Engineer: The target is CcmA, a bactofilin-family protein from Paracoccaceae, possibly just one domain of it: MSNSSPAGKSVLASDLKITGDIVSKGSIEVMGEIDGSITADSVIVSHEGNVKGTIAAKTVDMRGSMNGKVDSGTLTLRSAAQVTAEVVYTTLSIESGAQVEGSFKIKKA

The starting nanobody, numbered sequentially, is: EVQLVESGGGLVQAGESLRLSCAASGSIPGILEMGWYRQPPGKQREGVAAIVLEENRAYAESVKGRFAISKANAKNTVYLQMNSLRPEDTAVYYCKVLVGSVSYWGQGTQVTVSS

The two are predicted to dock like this:
Amino acid sequence: MSNSSPAGKSVLASDLKITGDIVSKGSIEVMGEIDGSITADSVIVSHEGNVKGTIAAKTVDMRGSMNGKVDSGTLTLRSAAQVTAEVVYTTLSIESGAQVEGSFKIKKA
Amino acid sequence: EVQLVESGGGLVQAGESLRLSCAASGSIPGILEMGWYRQPPGKQREGVAAIVLEENRAYAESVKGRFAISKANAKNTVYLQMNSLRPEDTAVYYCKVLVGSVSYWGQGTQVTVSS
Repeated sequence: MSNSSPAGKSVLASDLKITGDIVSKGSIEVMGEIDGSITADSVIVSHEGNVKGTIAAKTVDMRGSMNGKVDSGTLTLRSAAQVTAEVVYTTLSIESGAQVEGSFKIKKA
Repeated sequence: EVQLVESGGGLVQAGESLRLSCAASGSIPGILEMGWYRQPPGKQREGVAAIVLEENRAYAESVKGRFAISKANAKNTVYLQMNSLRPEDTAVYYCKVLVGSVSYWGQGTQVTVSS
């Protein structure tokens, strides 16, 4: 146990389906299907990734599909993103082509 | 390529109102977000209000119910109506416009609320 442990990167492969809660102190890349919650320092939802439920992270890079709630510090919505969610963010970046249906709320850092 | 013209700041007393405006000029094919951030004295810049993807309005909790954001699509202009101003609203207010993947920021306008 050190003052500064390296945070891991977990890649959830495209053929993976998980129902449940995923907790990490590091980063998670979702290429498969998740039905549940993800809590991490950073989350990437790849273009083939599909999350139904909740994402909570300091940074979220959304390239794929999301249904539910996103609670993020820095949120980036890439051009292929398809989001139906309540979106809570501190800083937002959007690429042209991203589609979002739902609500937006600004939170303090 | 994108220029922002901010106006409407100034000095007011607590309880009074101000209206900020920010016009984006140039050839702008699509604006994905327009809104306002502020930097209070000695603090980090924080989000205030934004219009995201045409019609979605977002507010910080501290201004909800007192501030209202609106836009004039034909002019690429966003307005911030600031009612019931408090000394805590004192800050430099910056317009932000997101076009494609690039954020443009105004030069800032000072809003000072005296008690």

Analyst: Every structure and binding effect here is a computational prediction, not a measurement.

Engineer: Up, down or flat: binding with lysine in place of the binder's Asn56 and phenylalanine in place of its Tyr59?

Analyst: Sharply down, the prediction says. In CDR2, Asn56 rests against target Phe104, while Tyr59 grazes target Lys105 and Ile106. The candidate has no reliable placement. Charge beside an aromatic ring may be unwelcome, but either change could be responsible.

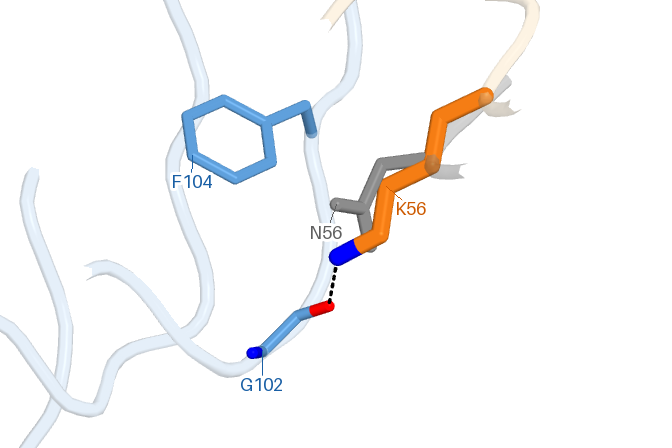
Lysine in place of Asn56 near target Gly102 and Phe104, with the old side chain gray, the new orange and target residues blue. Throughout, dashed lines are the polar contacts of just the one model drawn; some don't hold up in repeat predictions, and the text doesn't count them.

Engineer: What happens with just glutamine in place of Asn56?

Analyst: Predicted binding gets weaker, and the pose becomes uncertain. Glutamine keeps the amide but adds a methylene; perhaps a more flexible polar group settles poorly against target Phe104.

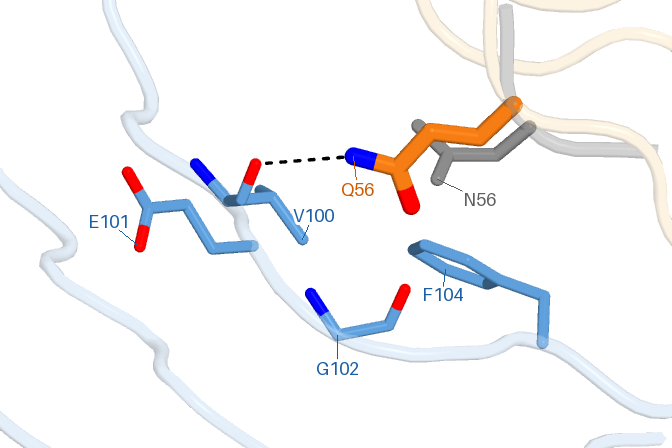
Glutamine in place of Asn56, with target Val100, Glu101, Gly102 and Phe104.

Engineer: How does phenylalanine in place of Leu98 rank against the reference, still our starting design?

Analyst: Far below it in predicted binding. This CDR3 leucine lies against target Ser93 and Ile94. No dependable pose emerges with phenylalanine, suggesting that a broad, rigid ring fits badly there.

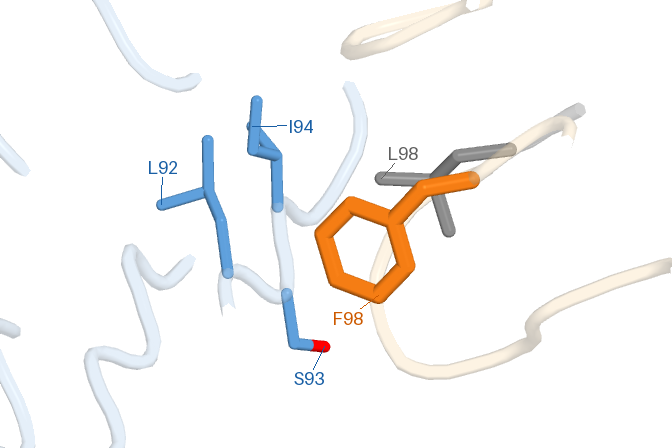
Phenylalanine in place of Leu98, overlaid on the reference pose beside target Leu92, Ser93 and Ile94.

Engineer: What is the net effect of valine in place of Leu32?

Analyst: A large predicted loss, with no settled binding position. Leu32, in CDR1, contacts target Ile94 and Glu95. Valine is also hydrophobic, so leucine's reach and shape probably matter.

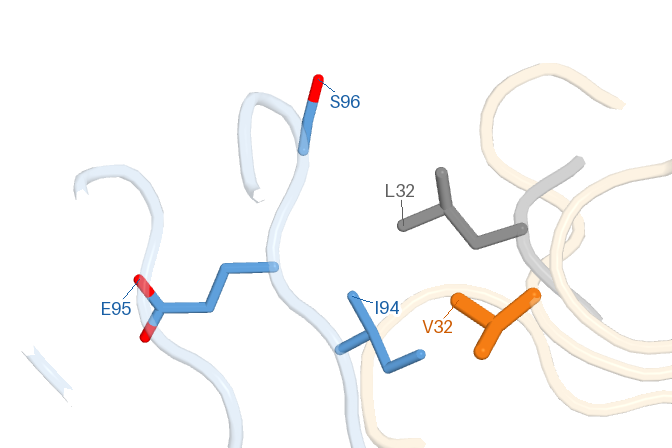
Valine in place of Leu32, with target Ile94, Glu95 and Ser96.

Engineer: Stronger or weaker: glycine in place of Glu33, with tyrosine in place of Lys96?

Analyst: Much weaker, as modelled. Glu33 in CDR1 brushes target Tyr89 and Leu92, and Lys96 in CDR3 brushes that same leucine. Such light contacts don't explain why the pose becomes unreliable.

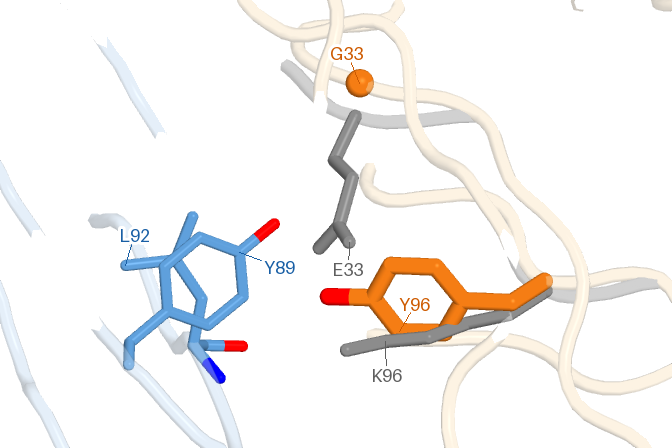
Tyrosine in place of Lys96 and glycine in place of Glu33, overlaid on the reference pose near target Tyr89 and Leu92.

Engineer: Tell me if phenylalanine in place of Tyr59, with arginine in place of Lys96, compromises binding.

Analyst: Yes, severely, in the prediction. The ring and the positive charge both survive, yet no convincing complex forms. The original residues meet the target only marginally, leaving the cause unclear.

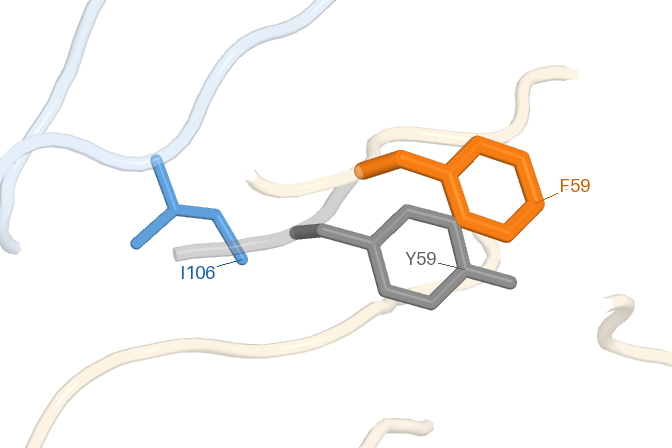
Phenylalanine in place of Tyr59, with target Ile106.

Engineer: Up, down or flat with threonine in place of Leu32, glycine in place of Glu33 and leucine in place of Ser101?

Analyst: Predicted to go far down, with the placement unresolved. Threonine offers less hydrophobic surface to target Ile94, which CDR3's Ser101 only skims. That fits the valine result at 32, though the other changes may contribute.

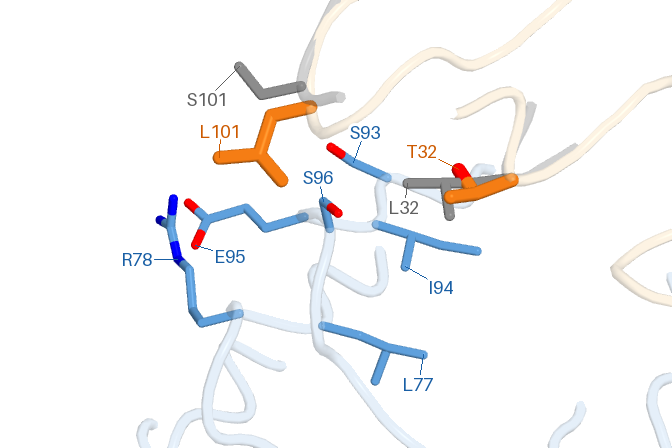
Leucine in place of Ser101 and threonine in place of Leu32, overlaid on the reference pose near target Ser93, Ile94, Glu95 and Ser96.

Engineer: What happens with isoleucine in place of Leu53, tryptophan in place of Tyr59 and lysine in place of Gly100?

Analyst: Expected binding gets much weaker, without a trustworthy pose. Leu53 in CDR2 sits against target Ile94 and Val100, and isoleucine's earlier branching might spoil that fit. The other changes add bulk at glancing contacts, so no single cause stands out.

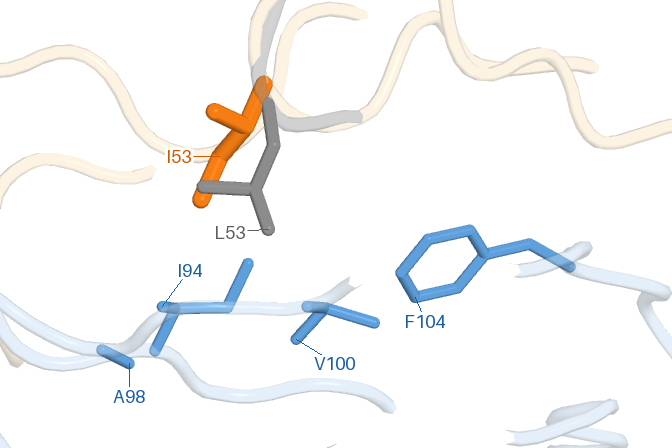
Isoleucine in place of Leu53, overlaid on the reference pose among target Ile94, Ala98, Val100 and Phe104.

Engineer: Where does tyrosine in place of Gly100 rank?

Analyst: Far below the reference, by prediction. This CDR3 glycine just reaches target Ile94, and with tyrosine the docking is uncertain. The loop may need glycine's backbone freedom or lack room for a side chain.

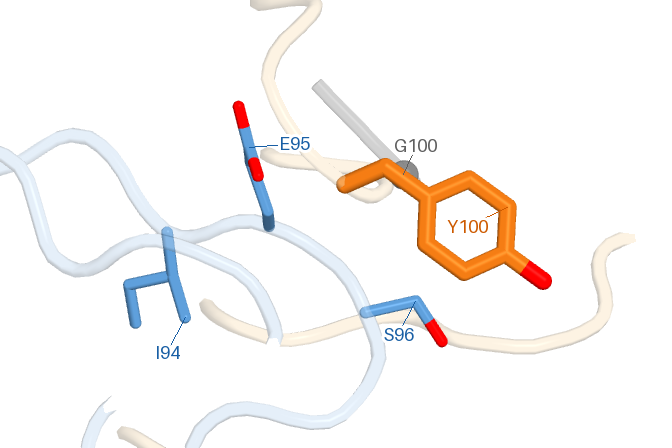
Tyrosine in place of Gly100, overlaid on the reference pose beside target Ile94, Glu95 and Ser96.

Engineer: What is the net effect of tyrosine in place of Leu32, tryptophan in place of Val52 and glycine in place of Asn56?

Analyst: A heavy computed loss, leaving no clear pose. Val52 in CDR2 nestles against target Leu92 and Phe104. Large rings at 32 and 52 could crowd the interface, while glycine removes a side chain from beside target Phe104. Their effects can't be separated.

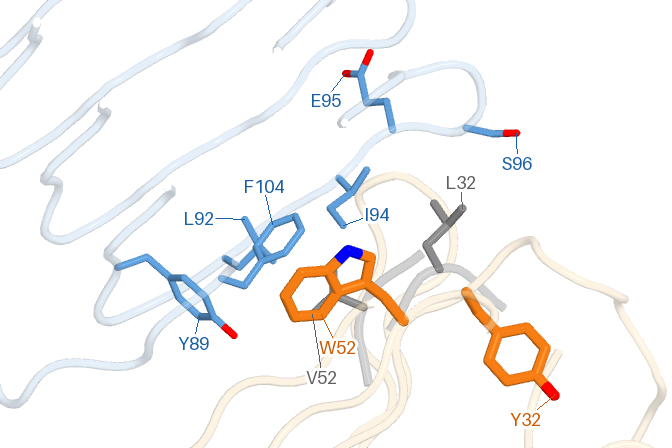
Tryptophan in place of Val52 and tyrosine in place of Leu32, overlaid on the reference pose near target Leu92, Ile94, Glu95 and Phe104.

Engineer: Stronger or weaker: isoleucine in place of Val52, threonine in place of Asn56 and valine in place of Leu98?

Analyst: Predicted much weaker, with no firm placement. All three original residues contact the target. Valine might fall short of target Ile94, but this candidate cannot convict any one change.

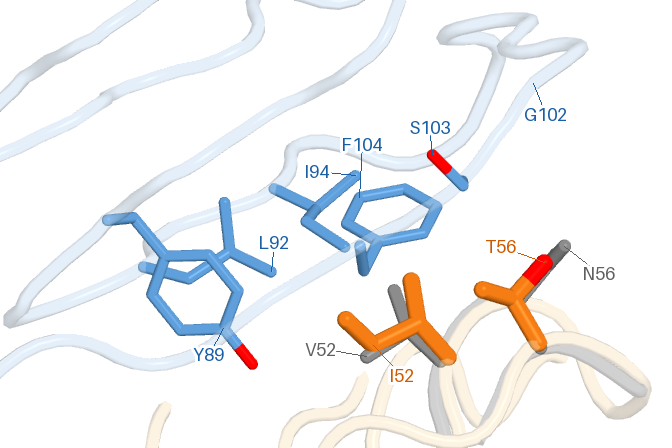
Isoleucine in place of Val52 and threonine in place of Asn56, overlaid on the reference pose near target Tyr89, Leu92 and Phe104.

Engineer: Does glycine in place of Ser101 compromise binding?

Analyst: No, it strengthens predicted binding, and this becomes the reference. Serine grazes target Ile94, whereas glycine makes no lasting contact. Contacts don't explain the gain; CDR3 may simply bend more comfortably.

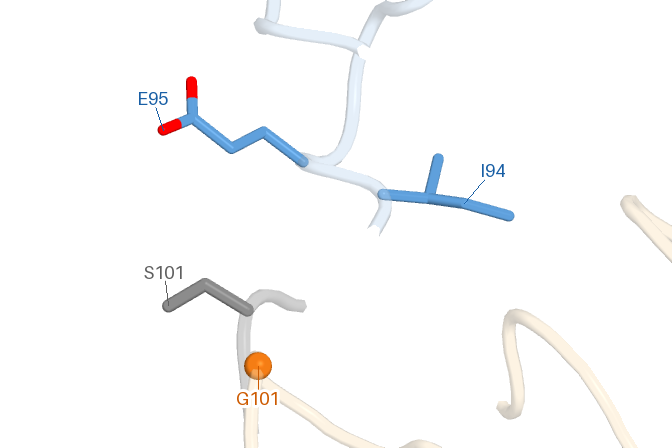
Glycine in place of Ser101, with target Ile94 and Glu95.

Engineer: Up, down or flat with arginine in place of Glu55 and phenylalanine in place of Asn56?

Analyst: Far up in the prediction, and both carry forward. Glu55 in CDR2 has no steady target partner, but arginine forms a salt bridge with target Glu101 and a hydrogen bond to target Val100's backbone. Phe56 extends the contact from target Phe104 alone to include Val100, Glu101 and Gly102. Complementary charge and broader packing plausibly both help, though neither is isolated.

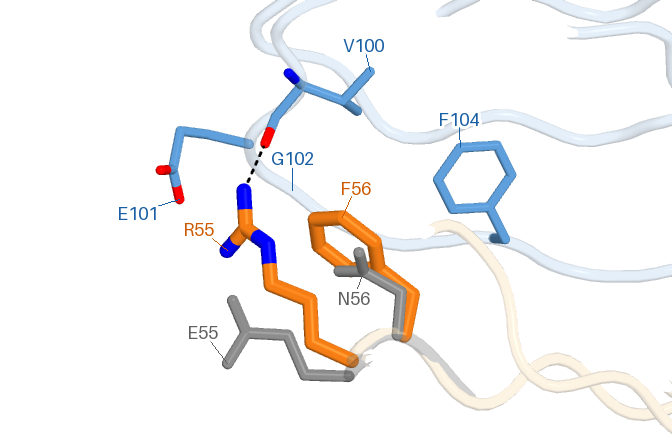
Phenylalanine in place of Asn56 and arginine in place of Glu55, with target Val100, Glu101, Gly102 and Phe104.

Engineer: What happens with serine in place of Pro29, isoleucine in place of Val52 and aspartate in place of Ser103?

Analyst: Modelled binding improves, and all three join the reference. Ile52 keeps target Leu92 and Phe104 and also reaches Tyr89. Positions 29 in CDR1 and 103 in CDR3 make no steady contact before or after. Isoleucine's extra carbon may help, but it isn't tested alone, and it also appears in an earlier losing combination.

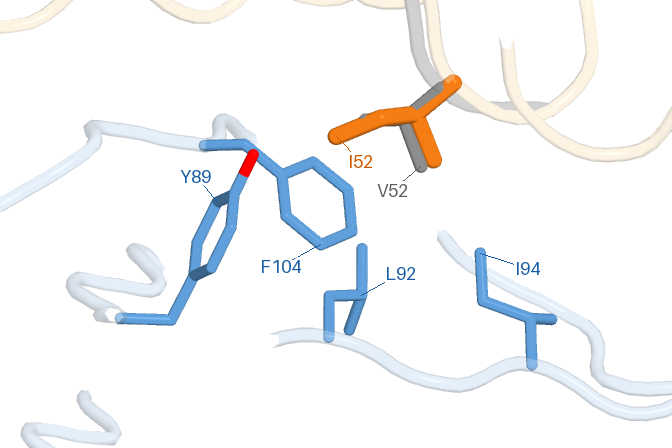
Isoleucine in place of Val52, with target Tyr89, Leu92, Ile94 and Phe104.

Engineer: How does valine in place of Leu53, with asparagine in place of Arg55, rank?

Analyst: Far below the reference in predicted binding, with a doubtful pose. Asparagine cannot form a salt bridge with target Glu101, and valine has less reach toward target Ile94 and Val100. Either could matter.

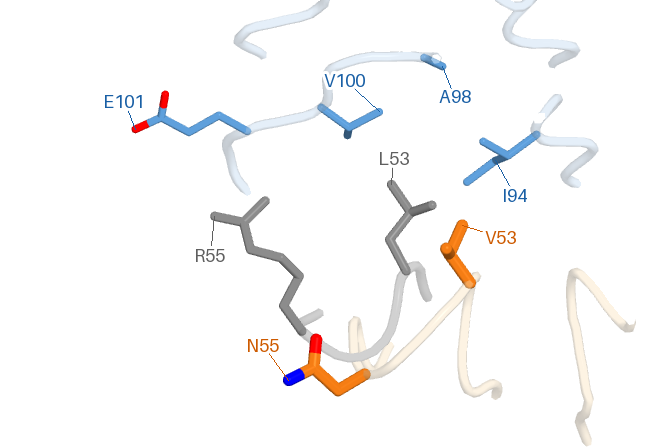
Valine in place of Leu53 and asparagine in place of Arg55, with target Ile94, Ala98, Val100 and Glu101.

Engineer: What is the net effect of glutamine in place of Arg55, tyrosine in place of Phe56 and phenylalanine in place of Tyr59?

Analyst: A large predicted loss, with no credible placement. Glutamine removes the charge facing target Glu101, and tyrosine adds a hydroxyl to a packed ring. Tyr59 now hydrogen-bonds to target Ile106 backbone to backbone, which phenylalanine could in principle also do. The blame remains unassigned.

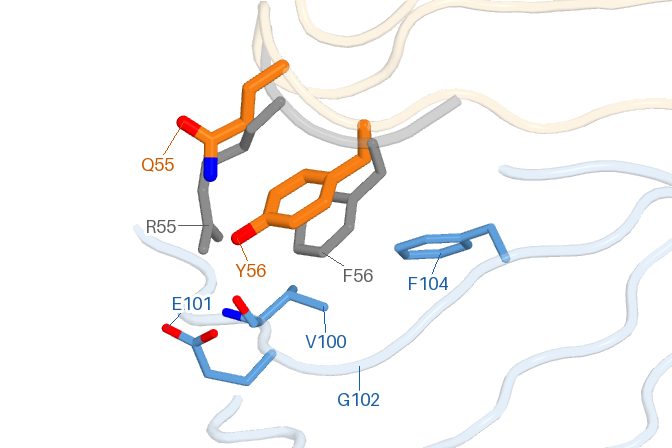
Tyrosine in place of Phe56 and glutamine in place of Arg55, overlaid on the reference pose beside target Val100, Glu101, Gly102 and Phe104.

Engineer: Which design is best overall?

Analyst: The one carrying Ser29, Ile52, Arg55, Phe56, Gly101 and Asp103, with a confidently modelled interface and far better predicted binding than the start: EVQLVESGGGLVQAGESLRLSCAASGSISGILEMGWYRQPPGKQREGVAAIILERFRAYAESVKGRFAISKANAKNTVYLQMNSLRPEDTAVYYCKVLVGGVDYWGQGTQVTVSS

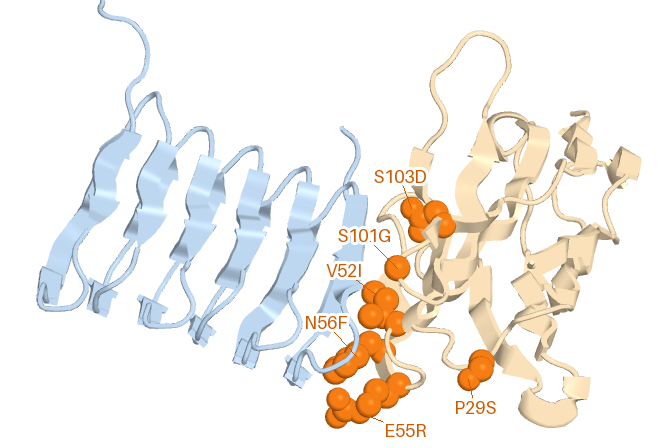
The final complex, with the target pale blue, the binder pale orange and side chains differing from the start as orange spheres.

Engineer: What does this target want from a binder?

Analyst: The predictions favor hydrophobic coverage of its strands, with well-fitted shapes. Binder Leu32, Leu53 and Leu98 surround target Ile94. Binder Ile52 and Ala58 meet target Tyr89 and Phe104, while binder Phe56 spreads across target Val100 through Gly102 and onto Phe104.

Polar partners complete the interface: binder Arg55 with target Glu101, framework Glu61 with target Lys105, and binder Tyr59's backbone with target Ile106's. In CDR3, glycine is favored at 100 and 101.

The predictions argue against shortening Leu32 or putting aromatic rings at binder positions 98 and 100. Replacing binder Glu33, Leu53, Arg55, Tyr59 or Lys96 also looks risky, though that evidence comes only from combined changes.